The target is a YopX domain-containing protein from Mitsuokella. Its binding site is mostly helical, formed by a stretch near the N terminus and another in the middle of the chain, with loops and a little strand at the edges. The binder is a 63-residue minibinder.

Target sequence: MSKYEKMAKYLGVEMNAPFNVKAATGYIFGCPYRVTENGIYDRSGNRAQLNELGAMFSGTTKIVPCENKREAMHMGDIFYYIDIDGNIKYGYWMNECKHLGIFGNVFKNKDEAREYSNKIQVILNNRK

Starting binder sequence: GVNVYIIDGYVLIISEDGEEAELIPLSEASPELLASFNPDGASEEEQYDAAFFFMEKIVELRQ

The two are predicted to dock like this:
Amino acid sequence: MSKYEKMAKYLGVEMNAPFNVKAATGYIFGCPYRVTENGIYDRSGNRAQLNELGAMFSGTTKIVPCENKREAMHMGDIFYYIDIDGNIKYGYWMNECKHLGIFGNVFKNKDEAREYSNKIQVILNNRK
Amino acid sequence: GVNVYIIDGYVLIISEDGEEAELIPLSEASPELLASFNPDGASEEEQYDAAFFFMEKIVELRQ
């Protein structure tokens, strides 16, 4: 077991699985992070520095796995969304895209986006 | 020499051979010990090794 695999085990996360680091105050560090074979990386692809690692390992923060695919987006990731006409479009994730994630209109899979577009159409058409 | 790191309220002291480490609260560190801390002298790899030692020592403290 490599030292990075031991780090992931200590943090309670799977290798390459995104997670957030939450201070006792509720503040969320430059999330999400992921443990890889050669470092712990933030959402921008930068290696976490010693002060960040200290915060992760000290027991003074909470390690929260990302269960929401939208929260797992990293800069440059391809994502799909439903446009105003119901068409499936794609983009590359940037910090400016956070507003799309607030409304849930961000998908990692084109087929999932299409499925939800169809569901939304049914819901809106049946609204009374 | 002694490899000394300040991490999240602790001082981590790594032996000269890199095989062992000691962790003490920052409040217990002497001014002389703190003066030996050199953050600009540690490579990224050395920082990750230090972080790993820190993690192991925190586990020991909690047991």
């Amino acid at each position: 077991m490599s030292k990075y695999e031991k780090m992931a085990k200590y943090l309670g996360v799977e290798m390459n699985a995104p997670f957030n680091v939450k201070a006792a105050t509720g503040y969320i560090f430059g999330c999400p992070y992921r443990v890889t074979e050669n470092g712990i990386y933030d959402r921008s692809g930068n290696r976490a520095q010693l002060n960040e690692l200290g915060a992760m390992f000290s027991g003074t923060t909470k390690i929260v796995p990302c269960e929401n695919k939208r929260e797992a987006m990293h800069m440059g990731d391809i994502f799909y969304y439903i446009d105003i006409d119901g068409n499936i479009k794609y983009g590359y994730w940037m910090n400016e895209c956070k507003h799309l994630g607030i409304f849930g209109n961000v998908f990692k899979n084109k087929d999932e986006a299409r499925e939800y577009s169809n569901k939304i159409q049914v819901i809106l058409n049946n609204r009374k | 020499g002694v490899n000394v790191y300040i991490i999240d309220g602790y001082v981590l002291i790594i032996s000269e051979d890199g095989e062992e480490a000691e962790l003490i609260p920052l409040s217990e560190a002497s001014p002389e010990l703190l003066a030996s801390f050199n953050p600009d002298g540690a490579s990224e790899e050395e920082q990750y090794d230090a972080a790993f030692f820190f993690m192991e020592k925190i586990v020991e403290l909690r047991q």

Nothing here comes from the bench: the structures are predicted, and each effect is judged by the model's score for the interface.

The site offers a largely nonpolar surface, made of target M7, Y10, L50, L53, G54 and F57, bordered by the positive charges of K3, K6 and R47 and the hydroxyl of S58. The binder meets it mainly with its second helix, helped by its first strand and the loop that follows. Each design is compared with the parent sequence, meaning the best one up to that point.

The first design carries D49Q, F54N and V59I, all on the second helix. In the parent, D49 forms a salt bridge with target K3, F54 lies against target G54, F57 and S58, and V59 touches target Y10. Predicted binding is greatly reduced, and the model cannot place the binder with confidence. A glycine leaves a flat patch on a helix that an aromatic ring covers well, so F54N is a plausible culprit, though the three effects cannot be separated.

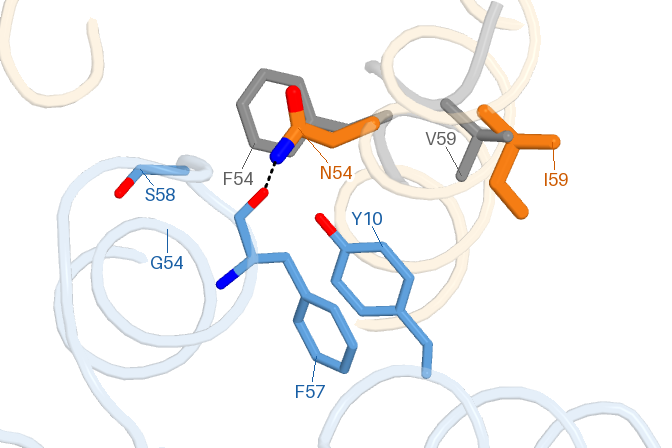
F54N and V59I near target Y10, G54, F57 and S58, with old side chains in gray, new ones in orange and target residues in blue. The close-ups each come from a single predicted structure, whose polar contacts are dashed; the text goes by what most predictions agree on, which may be fewer bonds.

Next come I7W and I58K. Binder I7 rests on target L50 from the first strand, and I58 rests on target S58. This pair is far inferior by the score. W7 reaches target L50 and G54, K58 hydrogen bonds to the backbone of target S58, and binder Q47 and Y48 pick up contacts. However, binder D8 and F54 both lose target G54, and D8 loses its hydrogen bond to target S58. The bulky indole may be crowding its neighbours off the glycine patch.

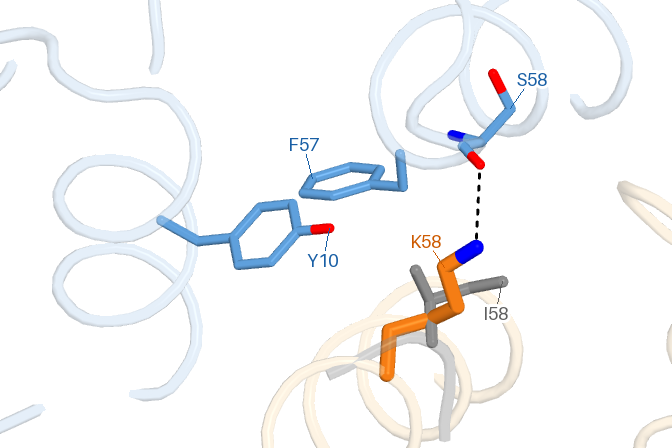
I58K beside target Y10, F57 and S58.

Q47Y, F52W and I58V alter the residues that contact, respectively, target L50, the K3, K6 and M7 cluster, and S58. Predicted binding falls sharply, leaving no reliable pose to inspect. Phenylalanine suits the methionine and the aliphatic stems of the lysines, and tryptophan may be too large there, although either other mutation could contribute.

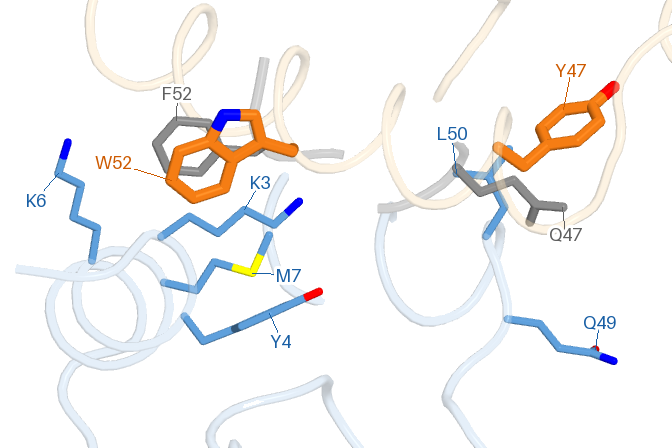
F52W and Q47Y with target K3, Y4, K6, M7, Q49 and L50.

The following design combines Y48D with V59I. Binder Y48 is well connected, lying against target Y4, G39, R47 and L53 and hydrogen bonding to the backbone of target I40 and A48, while V59 touches target Y10. Predicted binding is improved, and both mutations enter the parent sequence. D48 packs against and hydrogen bonds to target Y4 and makes a salt bridge with target R47, against which binder E44 now packs as well. I59 stays on target Y10. Binder D8 gives up its hydrogen bond to target S58, and I58 loosens from that serine. The likely gain is a short carboxylate that satisfies both a tyrosine and an arginine, but the larger I59 may share the credit.

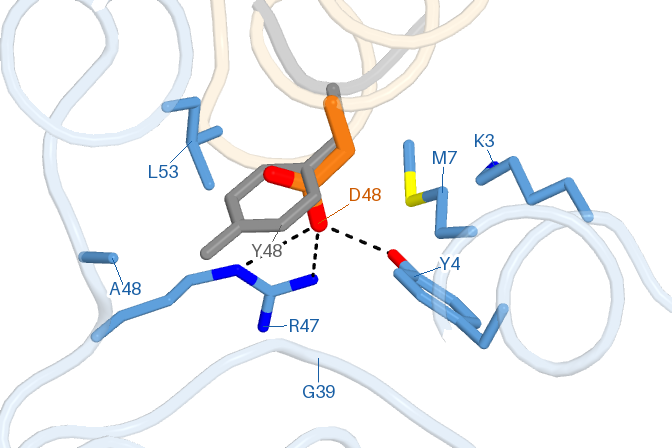
Y48D among target K3, Y4, M7, G39, R47, A48 and L53.

On this parent, D49W, F52D and I58L replace the salt bridge to target K3, the ring against target K3, K6 and M7, and an isoleucine that now only grazes target Y10, F57 and S58. The result is far inferior by the score, with no dependable placement of the binder. An aspartate at 52 might seem a match for the lysines, but it probably leaves target M7 without a nonpolar partner.

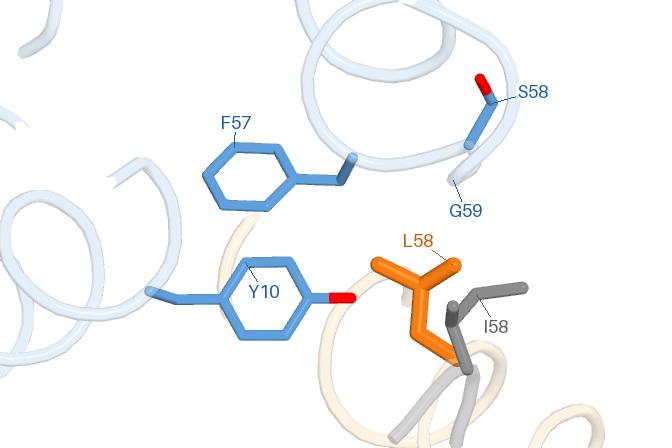
I58L near target Y10, F57, S58 and G59.

I7S and D48E are tried together. I7 contacts target L50, and D48 holds target Y4 and R47. Here predicted binding is heavily reduced and the pose becomes uncertain. Glutamate keeps the charge, but its extra methylene may put the carboxylate out of register, while serine offers the leucine little to pack against. Either could account for the loss.

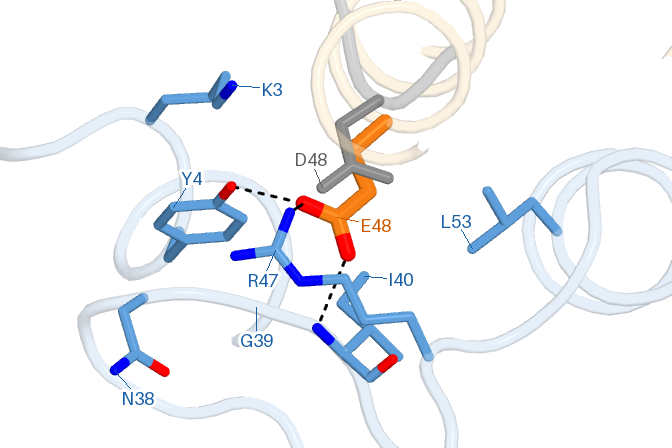
D48E with target K3, Y4, N38, G39, I40, R47 and L53.

Another design brings A51P, F52Y and F54M. Binder A51 sits against target L53 and F57, F52 against target K3, K6 and M7, and F54 over target G54, F57 and S58. The score puts it far below the parent, and no convincing complex emerges. Proline lacks the backbone NH that a helix needs, so it could distort the main binding element regardless of the two milder changes.

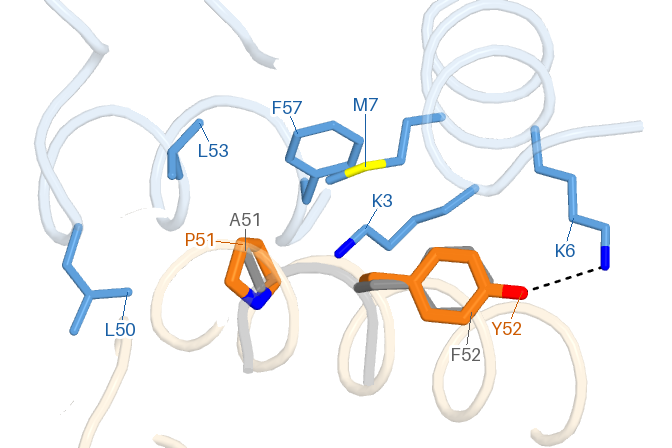
F52Y and A51P facing target K3, K6, M7, L50, L53 and F57.

Q47M is then paired with F52D. In the parent, Q47 only brushes target Q49, L50 and L53, whereas F52 is seated on target K3, K6 and M7. Predicted binding is much reduced, without a trustworthy pose. Since Q47 has so little contact to lose, replacing the ring with a charge is the likelier cause.

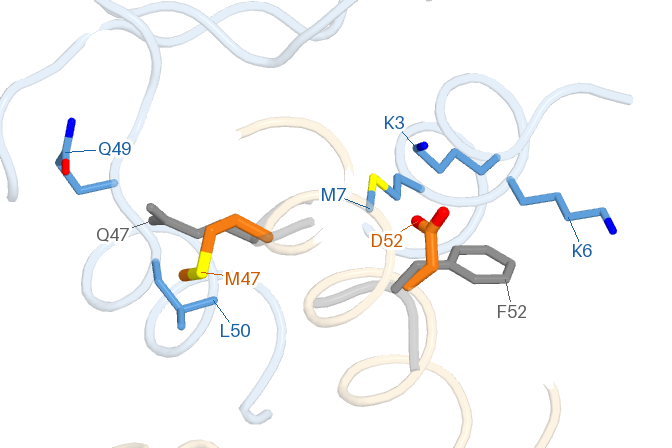
F52D and Q47M, laid onto the parent's pose, with target K3, K6, M7, Q49 and L50.

I7Q, D48N and A51V change the contact with target L50, the polar link to target Y4 and R47, and the methyl group against target L53 and F57. This design is greatly inferior by the score, and its position on the target is unresolved. Asparagine keeps aspartate's shape but cannot form the salt bridge. Valine adds a branch where space may be tight, and glutamine puts a polar group beside a leucine, so each is a candidate.

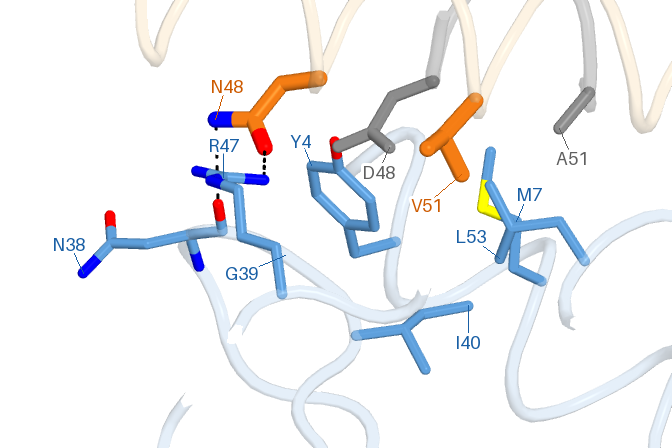
D48N and A51V with target Y4, M7, N38, G39, I40, R47 and L53.

With Y5E and F52M, two aromatics are exchanged: Y5, which lies on target L50, and F52, on target K3, K6 and M7. A large drop in predicted binding follows, and the model settles on no clear pose. Methionine is nonpolar but may not reproduce the ring's flat surface, and glutamate is an unpromising neighbour for a leucine.

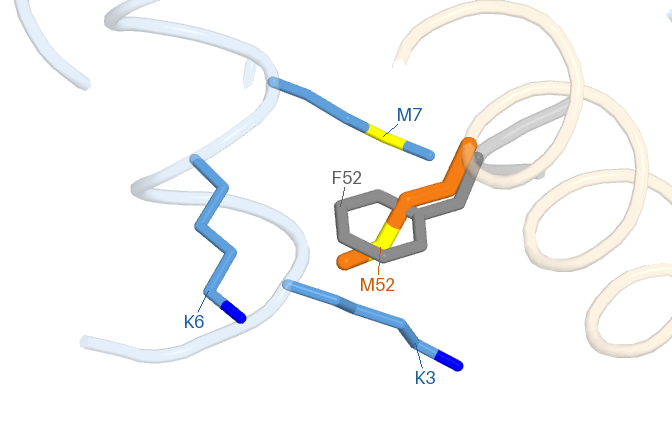
F52M beside target K3, K6 and M7.

The next combination is Q47Y, F52D and I58T. Q47 lies lightly by target Q49, L50 and L53, and I58 lightly by target Y10, F57 and S58, while F52 covers target K3, K6 and M7. It ranks far beneath the parent by the score and yields no firm pose. F52D has now had the same outcome with different companions, which strengthens the suspicion against it without isolating it.

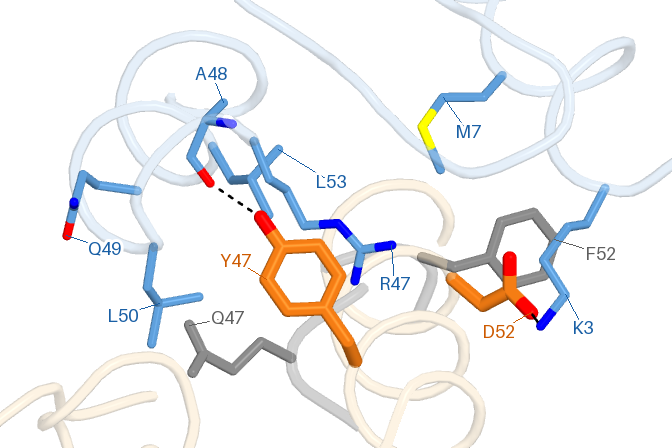
Q47Y and F52D with target K3, M7, R47, A48, Q49, L50 and L53.

Q47L, F52G and M55W involve the same light contact at 47, the ring on target K3, K6 and M7, and a methionine that lies against target M7, Y10 and F57. Predicted binding is severely reduced, and the binder has no well-defined position. Glycine removes the side chain and tends to destabilize helices, while a rigid indole may not fit where the flexible methionine does.

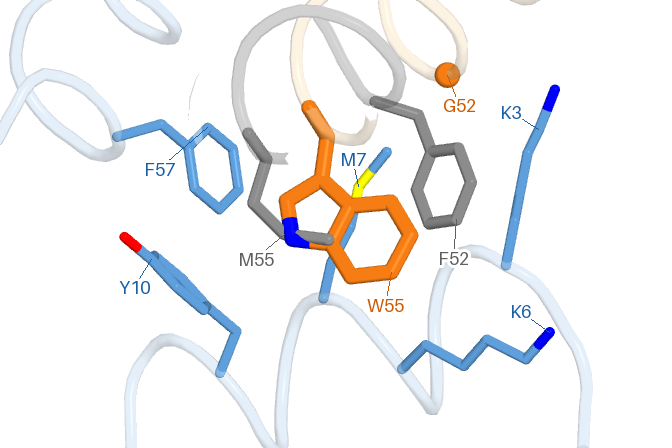
M55W and F52G near target K3, K6, M7, Y10 and F57.

D8Q, E45D and Q47T come next. In the parent, D8 touches target S58, E45 is only just in contact with target K3, and Q47 skims target Q49, L50 and L53. The design is superior by the score, so all three mutations are carried forward. Q8 packs against target G54 as well as S58, D45 forms a salt bridge with target R47, and T47 settles on target L50. The arginine is now served by binder E44, D45 and D48. Loosely engaged positions seem to have found closer partners, though no one mutation can be credited.

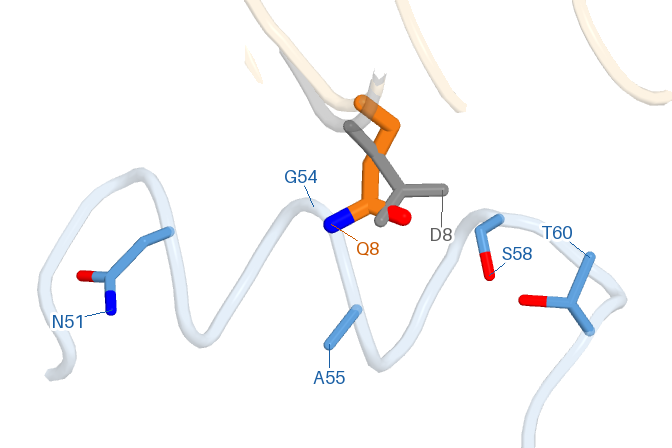
D8Q with target N51, G54, A55, S58 and T60.

From the updated parent come D48M, M55F and R62S. D48 engages target Y4 and R47, M55 packs against target M7, Y10 and F57, and R62 hydrogen bonds to the backbone of target G59. Predicted binding is reduced by a wide margin, with no credible pose. Methionine cannot supply aspartate's polar interactions, phenylalanine may be too rigid at 55, and serine is probably too short to reach the backbone.

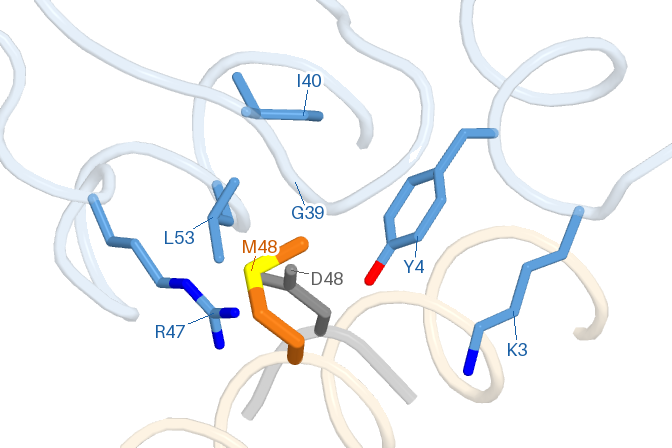
D48M with target K3, Y4, G39, I40, R47 and L53.

D48I, A51L and R62M again replace the partners of target Y4 and R47 and of the G59 backbone, along with the alanine against target L53 and F57. By the score this is far inferior, and the complex is not confidently modelled. Although the mutations add nonpolar surface, they remove polar interactions, and leucine at 51 may prop the helix away from the target.

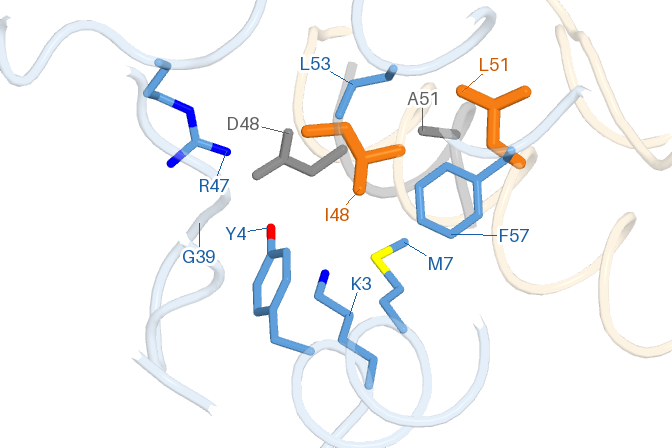
D48I and A51L with target K3, Y4, M7, G39, R47, L53 and F57.

F37V, P39N and D49N change two binder loop residues with no steady target contact, plus the aspartate that pairs with target K3. Predicted binding is improved, and these mutations are kept. N39 now lies against target L50, V37 still has no consistent contact, and N49 scarcely reaches target K3, so that salt bridge is dispensable in this setting. Removing the proline may let the loop approach the leucine, but the contacts explain the gain only in part.

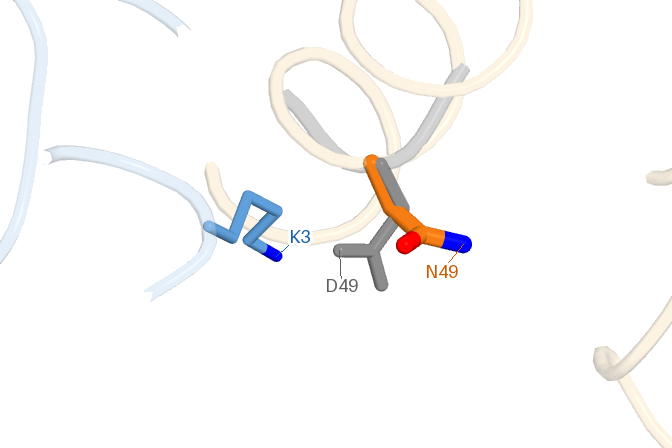
D49N beside target K3.

That design is the best of the run. It carries D8Q, F37V, P39N, E45D, Q47T, Y48D, D49N and V59I, has a confidently predicted interface, and is far superior to the start by the score.

Final binder sequence: GVNVYIIQGYVLIISEDGEEAELIPLSEASPELLASVNNDGASEDETDNAAFFFMEKIIELRQ

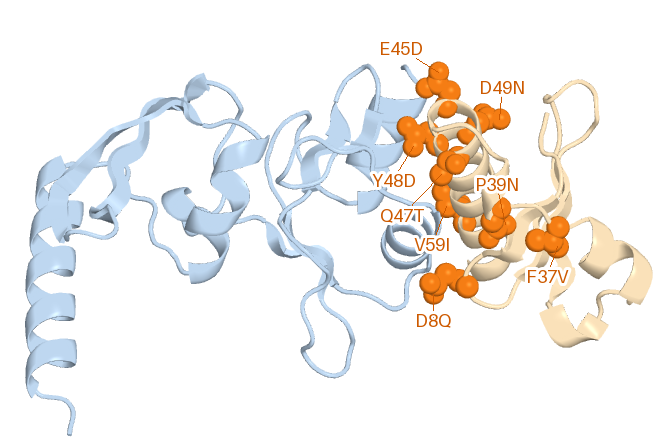
The final complex, with the target in pale blue, the binder in pale orange and side chains that differ from the start as orange spheres.

For this target, the predictions favor a helix with a closely fitted nonpolar face: a small alanine at 51 against target L53 and F57, phenylalanine at 52 on target K3, K6 and M7, phenylalanine at 54 over target G54, F57 and S58, a flexible methionine at 55 among target M7, Y10 and F57, and a branched aliphatic residue at 59 on target Y10. They also favor the acidic E44, D45 and D48 around target R47, with the short aspartate at 48 reaching target Y4 too. At the edge, binder Y5, I7, N39 and T47 gather on target L50, and Q8 lies over target G54 and S58.

The changes to avoid, as far as the predictions go, are replacing F52, F54 or M55, putting proline or anything larger than alanine at 51, exchanging D48 for a longer acid or a neutral residue, and making the residues at 5 and 7 more polar or the one at 7 much bulkier. Every such change comes with other mutations, so these cautions are inferences, best supported at 52, where every design that replaces the phenylalanine fares far worse. The room for predicted improvement appears to lie in polar partners for target Y4 and R47 and in the loosely engaged rim, with the central nonpolar face left intact.